User: The target is a thioesterase from Lewinellaceae.

Target sequence: MRETEFDLFCLPFSGASAYSYKPFADHAPSGLRLIPLELPGRGRRLREPLLTDLRQMVGDLLPRVRAAITRPYAVYGHSLGALLGFYLVKELVEAGEPLPLYLFFSGRAGPSIPYEENERHLLPRDQFFDKVLAMGGSPSAVFADEEMAVFFEPILRADFCAAETCVYQTSAPFDIPIDVLIGTDEKISETQAMAWSRETNAGVEVLEFPGNHFFIFDHSEAIMQHISSRLRYCSQVV

Starting minibinder: RRRRRRRDARAELFSMAFSGFVYLNSGNGKYLEDFIEDIEDFLDDLDFDDDVRERLRRKVYDLIEAILE

The predicted pose of the binder on its target:
């Protein structure tokens, strides 16, 4: 039996490389292909300068996404990746490109909700790392290793800077449905998650998973099955 | 030239290893075997001197052990 095939563009969270979504790729059902996107200054793009502005990050990723739209597709983004995904979709709408069928954003309140702390990227290294560790998921042993700390500090600062200095601008809602995934131990209220409803006329559903900010790695299989199920349902409805 | 290529290779390893540390730590060891396989494949694929490769292998494995304790 032939199935409709879908692409899932995956936008990076802070510090992530193209390898960061491997657990998702390992659990992707047949007919769902992950396309992980990578920002400059890390991974395979190490020789390129780090970007510290979220709009510049979107501008860097946009041509690659546009060139890769060949099939029905969706967008996934966690944390920073949720903001990147949101503004990327705004650019795709403006450019008149084929739009994604569905958006899946995790670990971030709606983009209209400001960060409680928006100057973490300016803290001295040890205090900055304490803030990163407080989100959960990141192992303290890695930041205690000086070689790792020296390597990752500028990458994490650039990514936090982009997220924290991004200024929300009200714009017309798009018509793409959004599922918002949050961890039960995160400091994101249901009201804050439902703030994504400002951004779409097509509806928002909030899904909760046990865990901290990086709950997505404990629930990778369930998340991939959910995404596949949503996309298959969308493709069957006229 | 060769020094630049080794610095790039080390940076790629660290980028992959950090992501693996995050999902290993979050998944309570769930992806350990897959992470080890990826690390070894990466160490074999990148152009390291043997002594650098062994130092980096040891560093990554020491960090994995610390995460799982």
């Amino acid at each position: 039996m032939r199935e409709t095939e879908f692409d899932l563009f995956c936008l990076p969270f802070s510090g992530a490389s193209a390898y960061s979504y491997k657990p998702f790729a390992d659990h992707a059902p047949s007919g769902l292909r992950l396309i992980p996107l990578e920002l400059p200054g890390r991974g395979r793009r190490l020789r390129e300068p780090l970007l510290t502005d979220l709009r510049q990050m979107v501008g860097d990723l946009l041509p690659r996404v546009r060139a890769a739209i060949t099939r029905p597709y969706a967008v996934y983004g966690h944390s920073l990746g949720a903001l990147l995904g949101f503004y990327l979709v705004k650019e795709l709408v403006e450019a008149g490109e084929p739009l994604p069928l569905y958006l899946f954003f995790s670990g971030r309140a709606g983009p209209s909700i400001p960060y409680e702390e928006n100057e973490r990227h300016l803290l001295p290294r040890d205090q900055f790392f304490d803030k990163v560790l407080a989100m959960g998921g990141s192992p303290s042993a890695v930041f205690a290793d000086e070689e790792m700390a020296v390597f990752f500090e500028p990458i994490l600062r650039a990514d936090f800077c982009a997220a924290e200095t991004c200024v929300y601008q009200t714009s017309a809602p798009f018509d793409i449905p959004i599922d918002v995934l949050i961890g039960t131990d995160e400091k994101i209220s249901e009201t804050q998650a439902m703030a994504w409803s400002r951004e779409t006329n097509a509806g928002v559903e909030v899904l909760e998973f046990p865990g901290n900010h990086f709950f997505i790695f404990d629930h990778s299989e369930a998340i991939m099955q959910h995404i596949s199920s949503r996309l298959r349902y969308c493709s069957q409805v006229v | 030239r060769r020094r630049r290529r080794r610095r790039d290779a080390r940076a790629e390893l660290f980028s992959m290893a950090f992501s693996g540390f995050v999902y290993l730590n979050s998944g309570n060891g769930k992806y350990l075997e897959d992470f080890i396989e990826d690390i070894e494949d990466f160490l074999d694929d990148l152009d390291f001197d043997d002594d650098v490769r062994e130092r980096l292998r040891r560093k990554v494995y020491d960090l994995i052990e610390a995460i799982l304790e």

All structures and effects here come from computation, and none from experiment.

In the first round, is the binder's p.Lys59Tyr variant predicted to bind better than the start?

Reply: No, it is predicted to be far worse, so the start remains the working design. Lys59, on the binder's third helix, forms salt bridges with the target's Asp145 and Glu147. With tyrosine there, the complex cannot be modelled reliably. A bulky, neutral ring is probably a poor substitute for a flexible, positive side chain beside these acids.

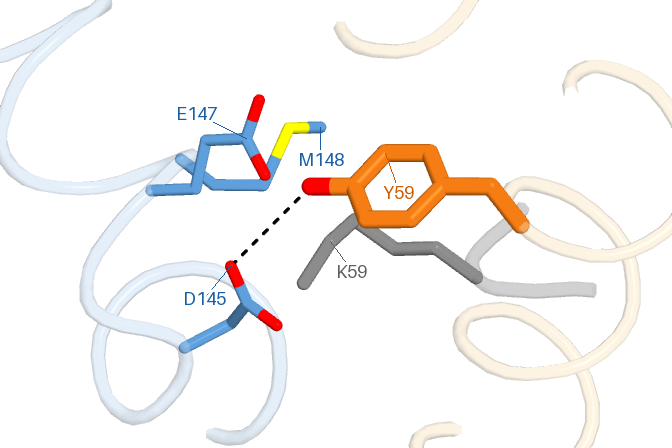
The binder's p.Lys59Tyr change near target Asp145, Glu147 and Met148, with the old side chain gray, the new one orange and target residues blue. Dashes in these pictures mark polar contacts in a single prediction; some don't hold up in repeat predictions, and the text doesn't count them.

User: Is predicted binding impaired by p.Val22Leu?

Reply: No, it's preserved, and the working design keeps valine. Val22, on the first helix, rests against the target's Phe214 and Phe217. Leucine still meets Phe217 but touches target Phe13 in place of Phe214. Trading one aromatic neighbour for another apparently brings no net benefit.

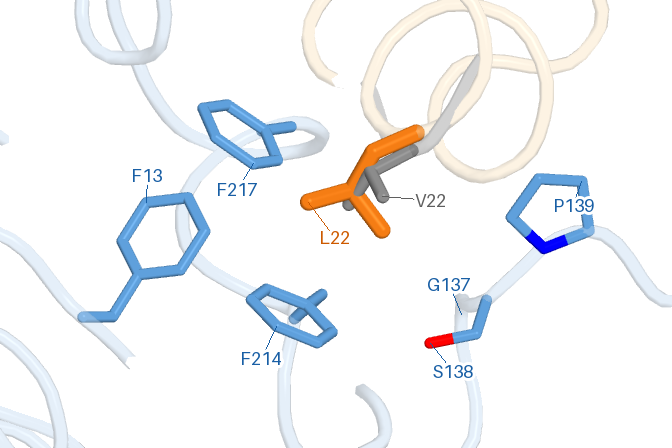
The p.Val22Leu change with target Phe13, Phe214, Phe217 and nearby residues.

User: Is the p.Phe14Pro variant expected to bind worse than the working design?

Reply: Yes, much worse. The binder's Phe14 extends from the first helix to lie against target Glu147, Met148, Phe151 and Phe152, a largely hydrophobic patch. The proline variant has no dependable docked position. Proline both removes the aromatic ring and disrupts helical hydrogen bonding, and either could be responsible.

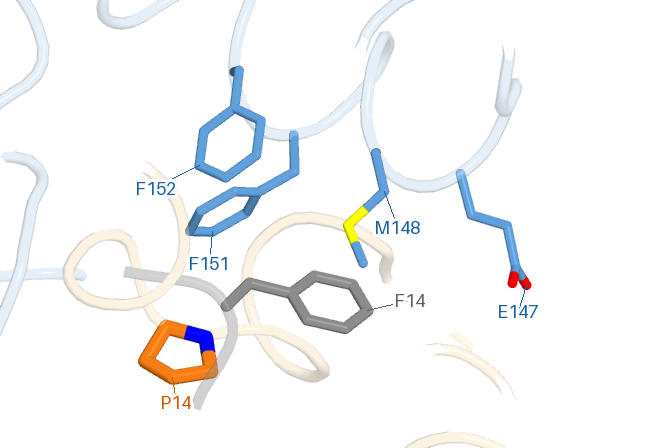
The p.Phe14Pro change beside target Glu147, Met148, Phe151 and Phe152.

User: True or false: p.Ser19Pro would outperform the working design in predicted binding.

Reply: False, it would underperform. The binder's Ser19 touches the target's Ser20 and hydrogen bonds to it. Proline keeps the touch but loses the bond. New contacts appear elsewhere, including hydrogen bonds from binder Ser15 to target Ser17 and from binder Asn25 to the target's Ser138 backbone. They seem not to make up for the missing hydroxyl or the likely strain of a proline within the first helix.

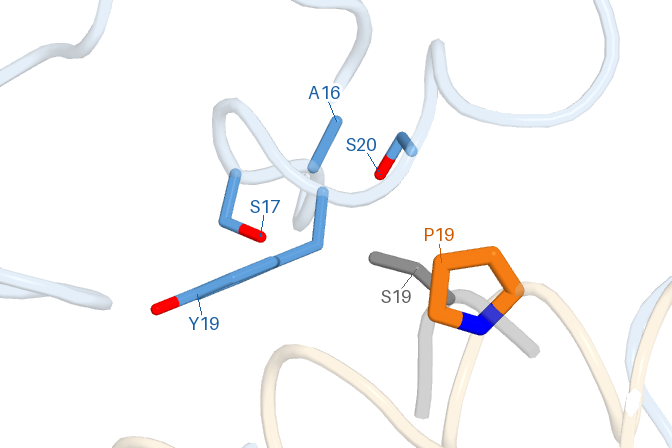
The p.Ser19Pro change beside target Ala16, Ser17, Tyr19 and Ser20.

User: Say whether p.Lys59Gln hurts or helps predicted binding.

Reply: It hurts, badly. Glutamine still reaches the target's Asp145 and Glu147, but through hydrogen bonds where lysine makes salt bridges. The binder also loses the salt bridge from Arg55 to target Glu147 and the contact of Phe42 with target Tyr19. Together with the tyrosine result, this suggests that position 59 needs positive charge, and that hydrogen bonding alone falls short.

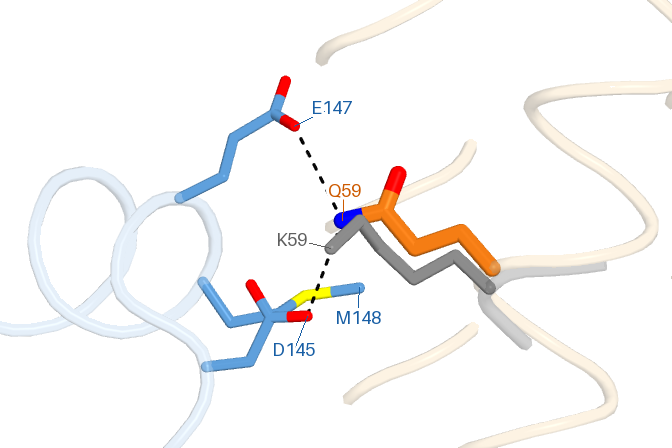
The p.Lys59Gln change beside target Asp145, Glu147 and Met148.

User: Is p.Ser15Val likely to strengthen binding?

Reply: No, it is predicted to weaken it severely. Ser15, on the binder's first helix, hydrogen bonds to the backbone of the target's loop residue Gly43. With valine, no credible arrangement of the complex emerges. Valine has no hydroxyl to make that bond, and its branched shape may crowd a spot that serine fits.

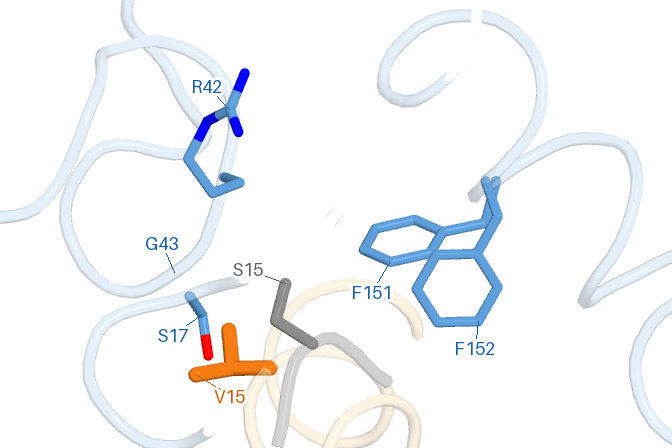
The p.Ser15Val change with target Gly43 and nearby Ser17, Arg42, Phe151 and Phe152.

User: Is the p.Ala66Asp variant predicted to be the better binder here?

Reply: No, it is predicted to be comparable, so alanine stays. Either residue at this third-helix position only grazes the target's Ala141. Elsewhere, binder Asn25 gains a hydrogen bond to the target's Ser138 backbone, while binder Lys59 lies less snugly against target Asp145. The position is probably peripheral enough to accept a charge.

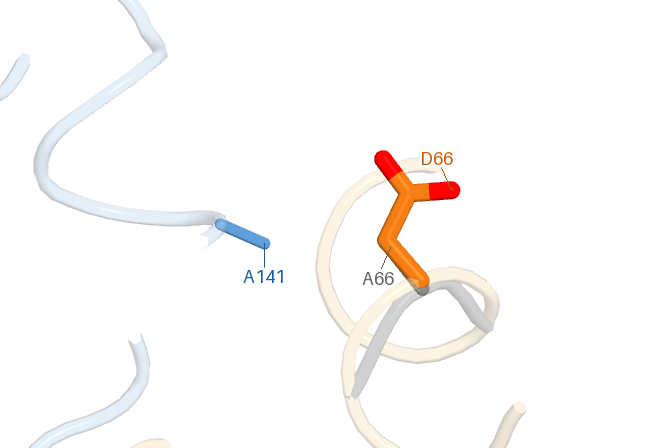
The p.Ala66Asp change near target Ala141.

User: Does p.Ile67Asn impair binding in the predictions?

Reply: Yes, it is heavily impaired. Ile67, near the end of the binder's third helix, leans on the target's Pro139. Asparagine does too, but a polar amide is presumably a poorer partner for proline's nonpolar ring. Other contacts shift as well: binder Leu63 moves from target Ala141 to Asp145, and binder Phe42 leaves target Tyr19, though binder Arg4 gains a backbone hydrogen bond with target Arg47.

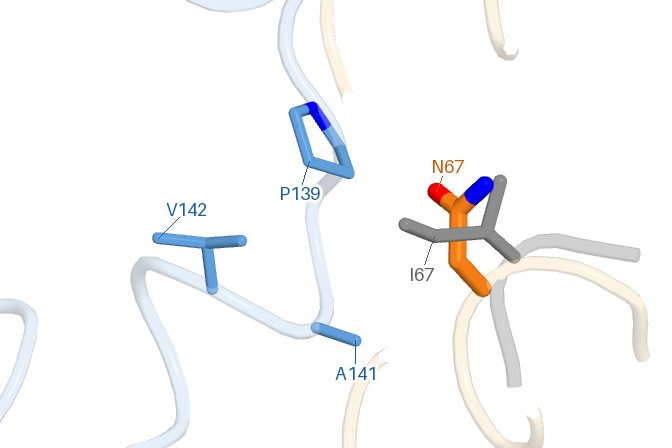
The p.Ile67Asn change beside target Pro139, Ala141 and Val142.

User: Would the p.Leu63Glu variant be a worse binder than the working design?

Reply: Yes, far worse by prediction. Leu63, on the third helix, nestles against the target's Ala141 and Met148. The glutamate variant cannot be placed on the target with any certainty. It likely suffers from putting a negative charge on a nonpolar surface, with the target's Asp145 close by.

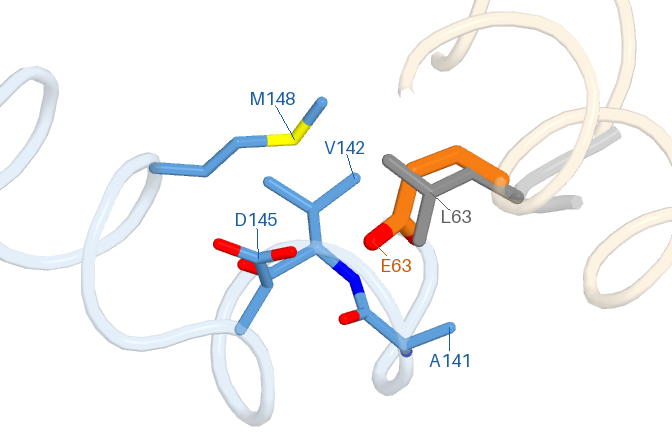
The p.Leu63Glu change beside target Ala141, Val142, Asp145 and Met148.

User: True or false: p.Leu63Tyr is expected to bind better than the working design.

Reply: False, it is expected to fall far behind. Again leucine's fit against target Ala141 and Met148 gives way to a complex too uncertain to read contacts from. Tyrosine is uncharged, so charge alone cannot explain both losses. The site seems to favor a moderately sized aliphatic side chain over an acid or a large ring.

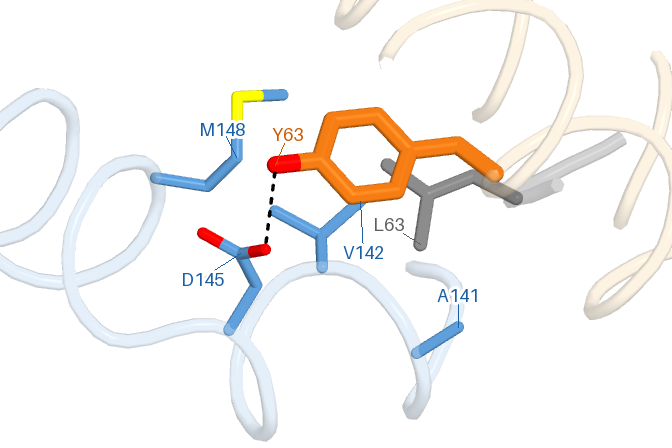
The p.Leu63Tyr change beside target Ala141, Val142, Asp145 and Met148.

User: Is p.Phe14Asp predicted to hurt or help?

Reply: It is predicted to hurt greatly. No trustworthy binding geometry is found for this variant. Aspartate is too short and polar to cover the target's Met148, Phe151 and Phe152 as phenylalanine does, and it may be repelled by target Glu147. As with proline, losing the ring is a plausible cause.

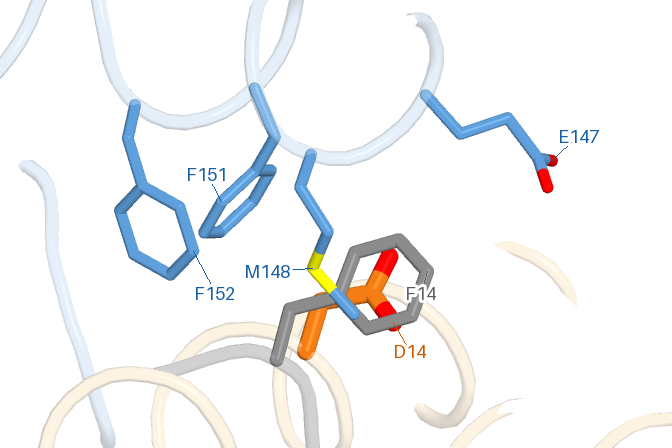
The p.Phe14Asp change beside target Glu147, Met148, Phe151 and Phe152.

User: Is p.Val22Gln likely to strengthen binding?

Reply: Yes, it is predicted to, and this variant becomes the working design. Glutamine gives up valine's contact with target Phe214, keeps the one with Phe217, and hydrogen bonds to target Ser138. Binder Glu12 also gains a hydrogen bond to target Tyr19, while binder Ser19 and Asn25 lose theirs to target Ser20 and Gly137. Since leucine brings no gain, the benefit probably comes from reaching a polar partner while staying against the aromatic ring.

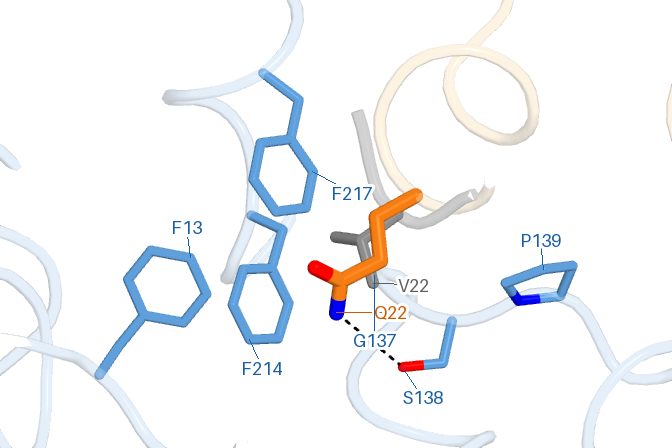
The p.Val22Gln change with target Ser138, Phe214, Phe217 and nearby residues.

User: With Gln22 in place, is the p.Val60Leu variant predicted to be the better binder?

Reply: Yes, it is predicted to be better, and Leu60 joins Gln22 in the working design. Val60, on the third helix, has no consistent contact with the target, and leucine just brushes target Met148. Binder Ser15 now meets target Tyr19, while binder Asn28 and Tyr31 lose hydrogen bonds to target Phe217 and His27. These contacts do not really explain the gain. Leucine may favor the helix or fill the binder's core better.

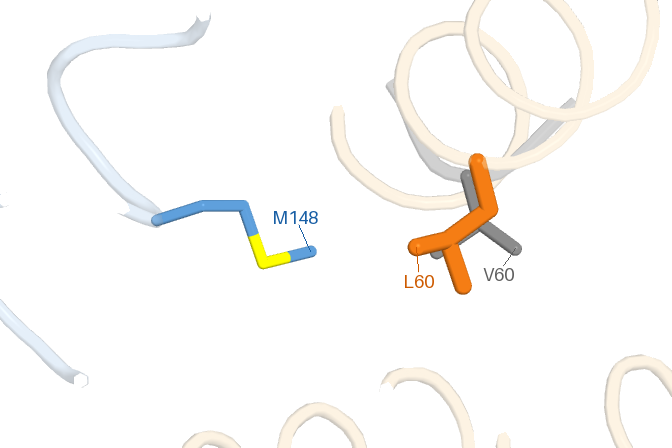
The p.Val60Leu change near target Met148.

User: Is the working design's predicted binding impaired by p.Tyr31Arg?

Reply: No, it's preserved, though with no gain the tyrosine stays. Tyr31, on the binder's second helix, lies against the target's Pro23 and His27 and hydrogen bonds to its Ser220. Arginine makes no lasting contact with the target. The tyrosine's interactions therefore seem dispensable, which shows that a visible contact need not be an important one.

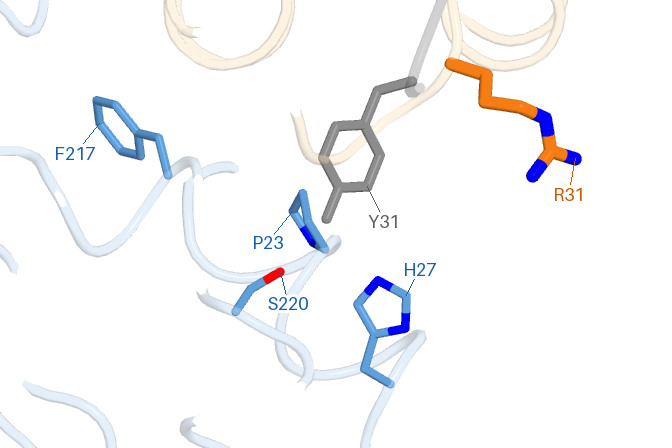
The p.Tyr31Arg change beside target Pro23, His27, Phe217 and Ser220.

User: Is the p.Phe14Glu variant expected to be worse than the working design?

Reply: Yes, by a wide margin. Glutamate still reaches target Met148 and Phe151, but it loses Phe152 and sets its negative charge near target Glu147. Along the same helix, binder Ser15 leaves target Tyr19, and binder Ser26 loses a hydrogen bond to target Asp218. Poorer hydrophobic coverage is the likely problem, perhaps compounded by repulsion.

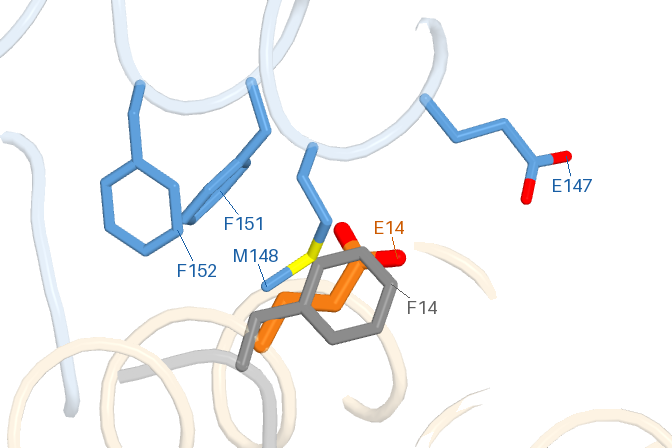
The p.Phe14Glu change beside target Glu147, Met148, Phe151 and Phe152.

User: True or false: p.Asp8Glu would beat the working design in predicted binding.

Reply: False, the two would roughly tie, so aspartate is retained. Asp8, early in the first helix, sits against the target's Arg47 and forms a salt bridge with it. Glutamate does the same. Arginine's flexible side chain can probably accommodate an acid of either length.

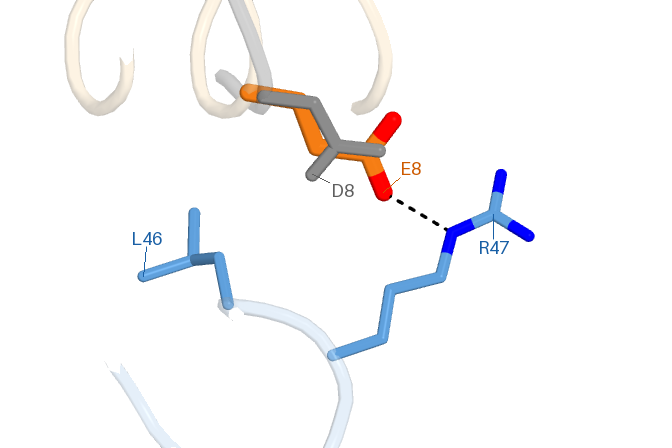
The p.Asp8Glu change beside target Leu46 and Arg47.

User: Say whether p.Phe14Gln is expected to hurt or help binding.

Reply: It is expected to hurt a great deal. Of phenylalanine's partners on the target, glutamine keeps only Phe151, and binder Gln22 loses its hydrogen bond to target Ser138. Glutamine is neutral, so repulsion cannot be the whole story at position 14. What all the replacements tried there lack is a large hydrophobic ring.

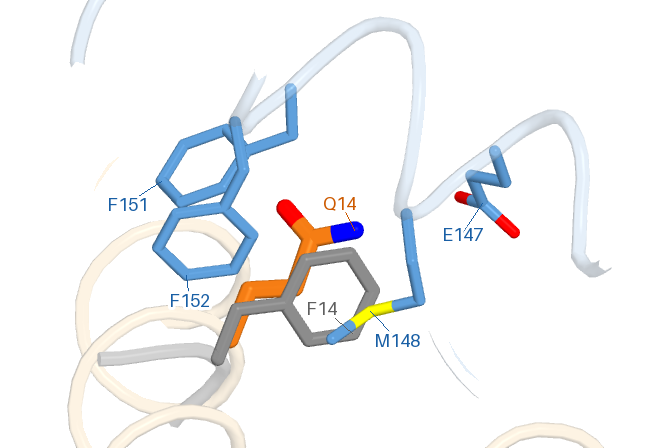
The p.Phe14Gln change beside target Glu147, Met148, Phe151 and Phe152.

User: Which design is best overall?

Reply: The one carrying p.Val22Gln/p.Val60Leu, which is predicted to bind far better than the start and has a confidently modelled interface.

Final sequence: RRRRRRRDARAELFSMAFSGFQYLNSGNGKYLEDFIEDIEDFLDDLDFDDDVRERLRRKLYDLIEAILE

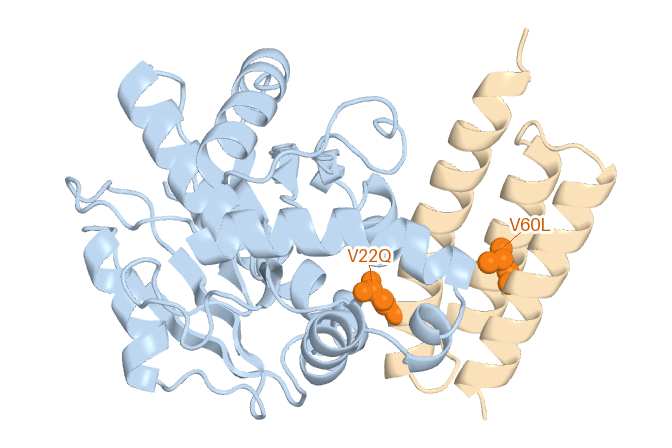
The whole final complex, with the target pale blue, the binder pale orange and the side chains of Gln22 and Leu60 as orange spheres.

User: What does this target want from a binder?

Reply: The predictions favor an interface carried by the first and third helices. On the first, they favor the aromatic Phe14 against target Met148, Phe151 and Phe152, the small Ser15 bonding to the target's Gly43 backbone, and Gln22 reaching both target Ser138 and Phe217. On the third, they favor the positive Lys59 at target Asp145 and Glu147, with aliphatic Leu63 against target Ala141 and Met148 and Ile67 against target Pro139. Leucine is preferred to valine at binder position 60, for reasons that remain unclear.

There is more freedom at binder position 8, where either acid serves, and at positions 31 and 66, which tolerate arginine and aspartate respectively. The predictions argue against proline at 14 or 19, polar replacements at 14 or 67, valine at 15, an acid or a bulky ring at 63, and loss of the positive charge at 59.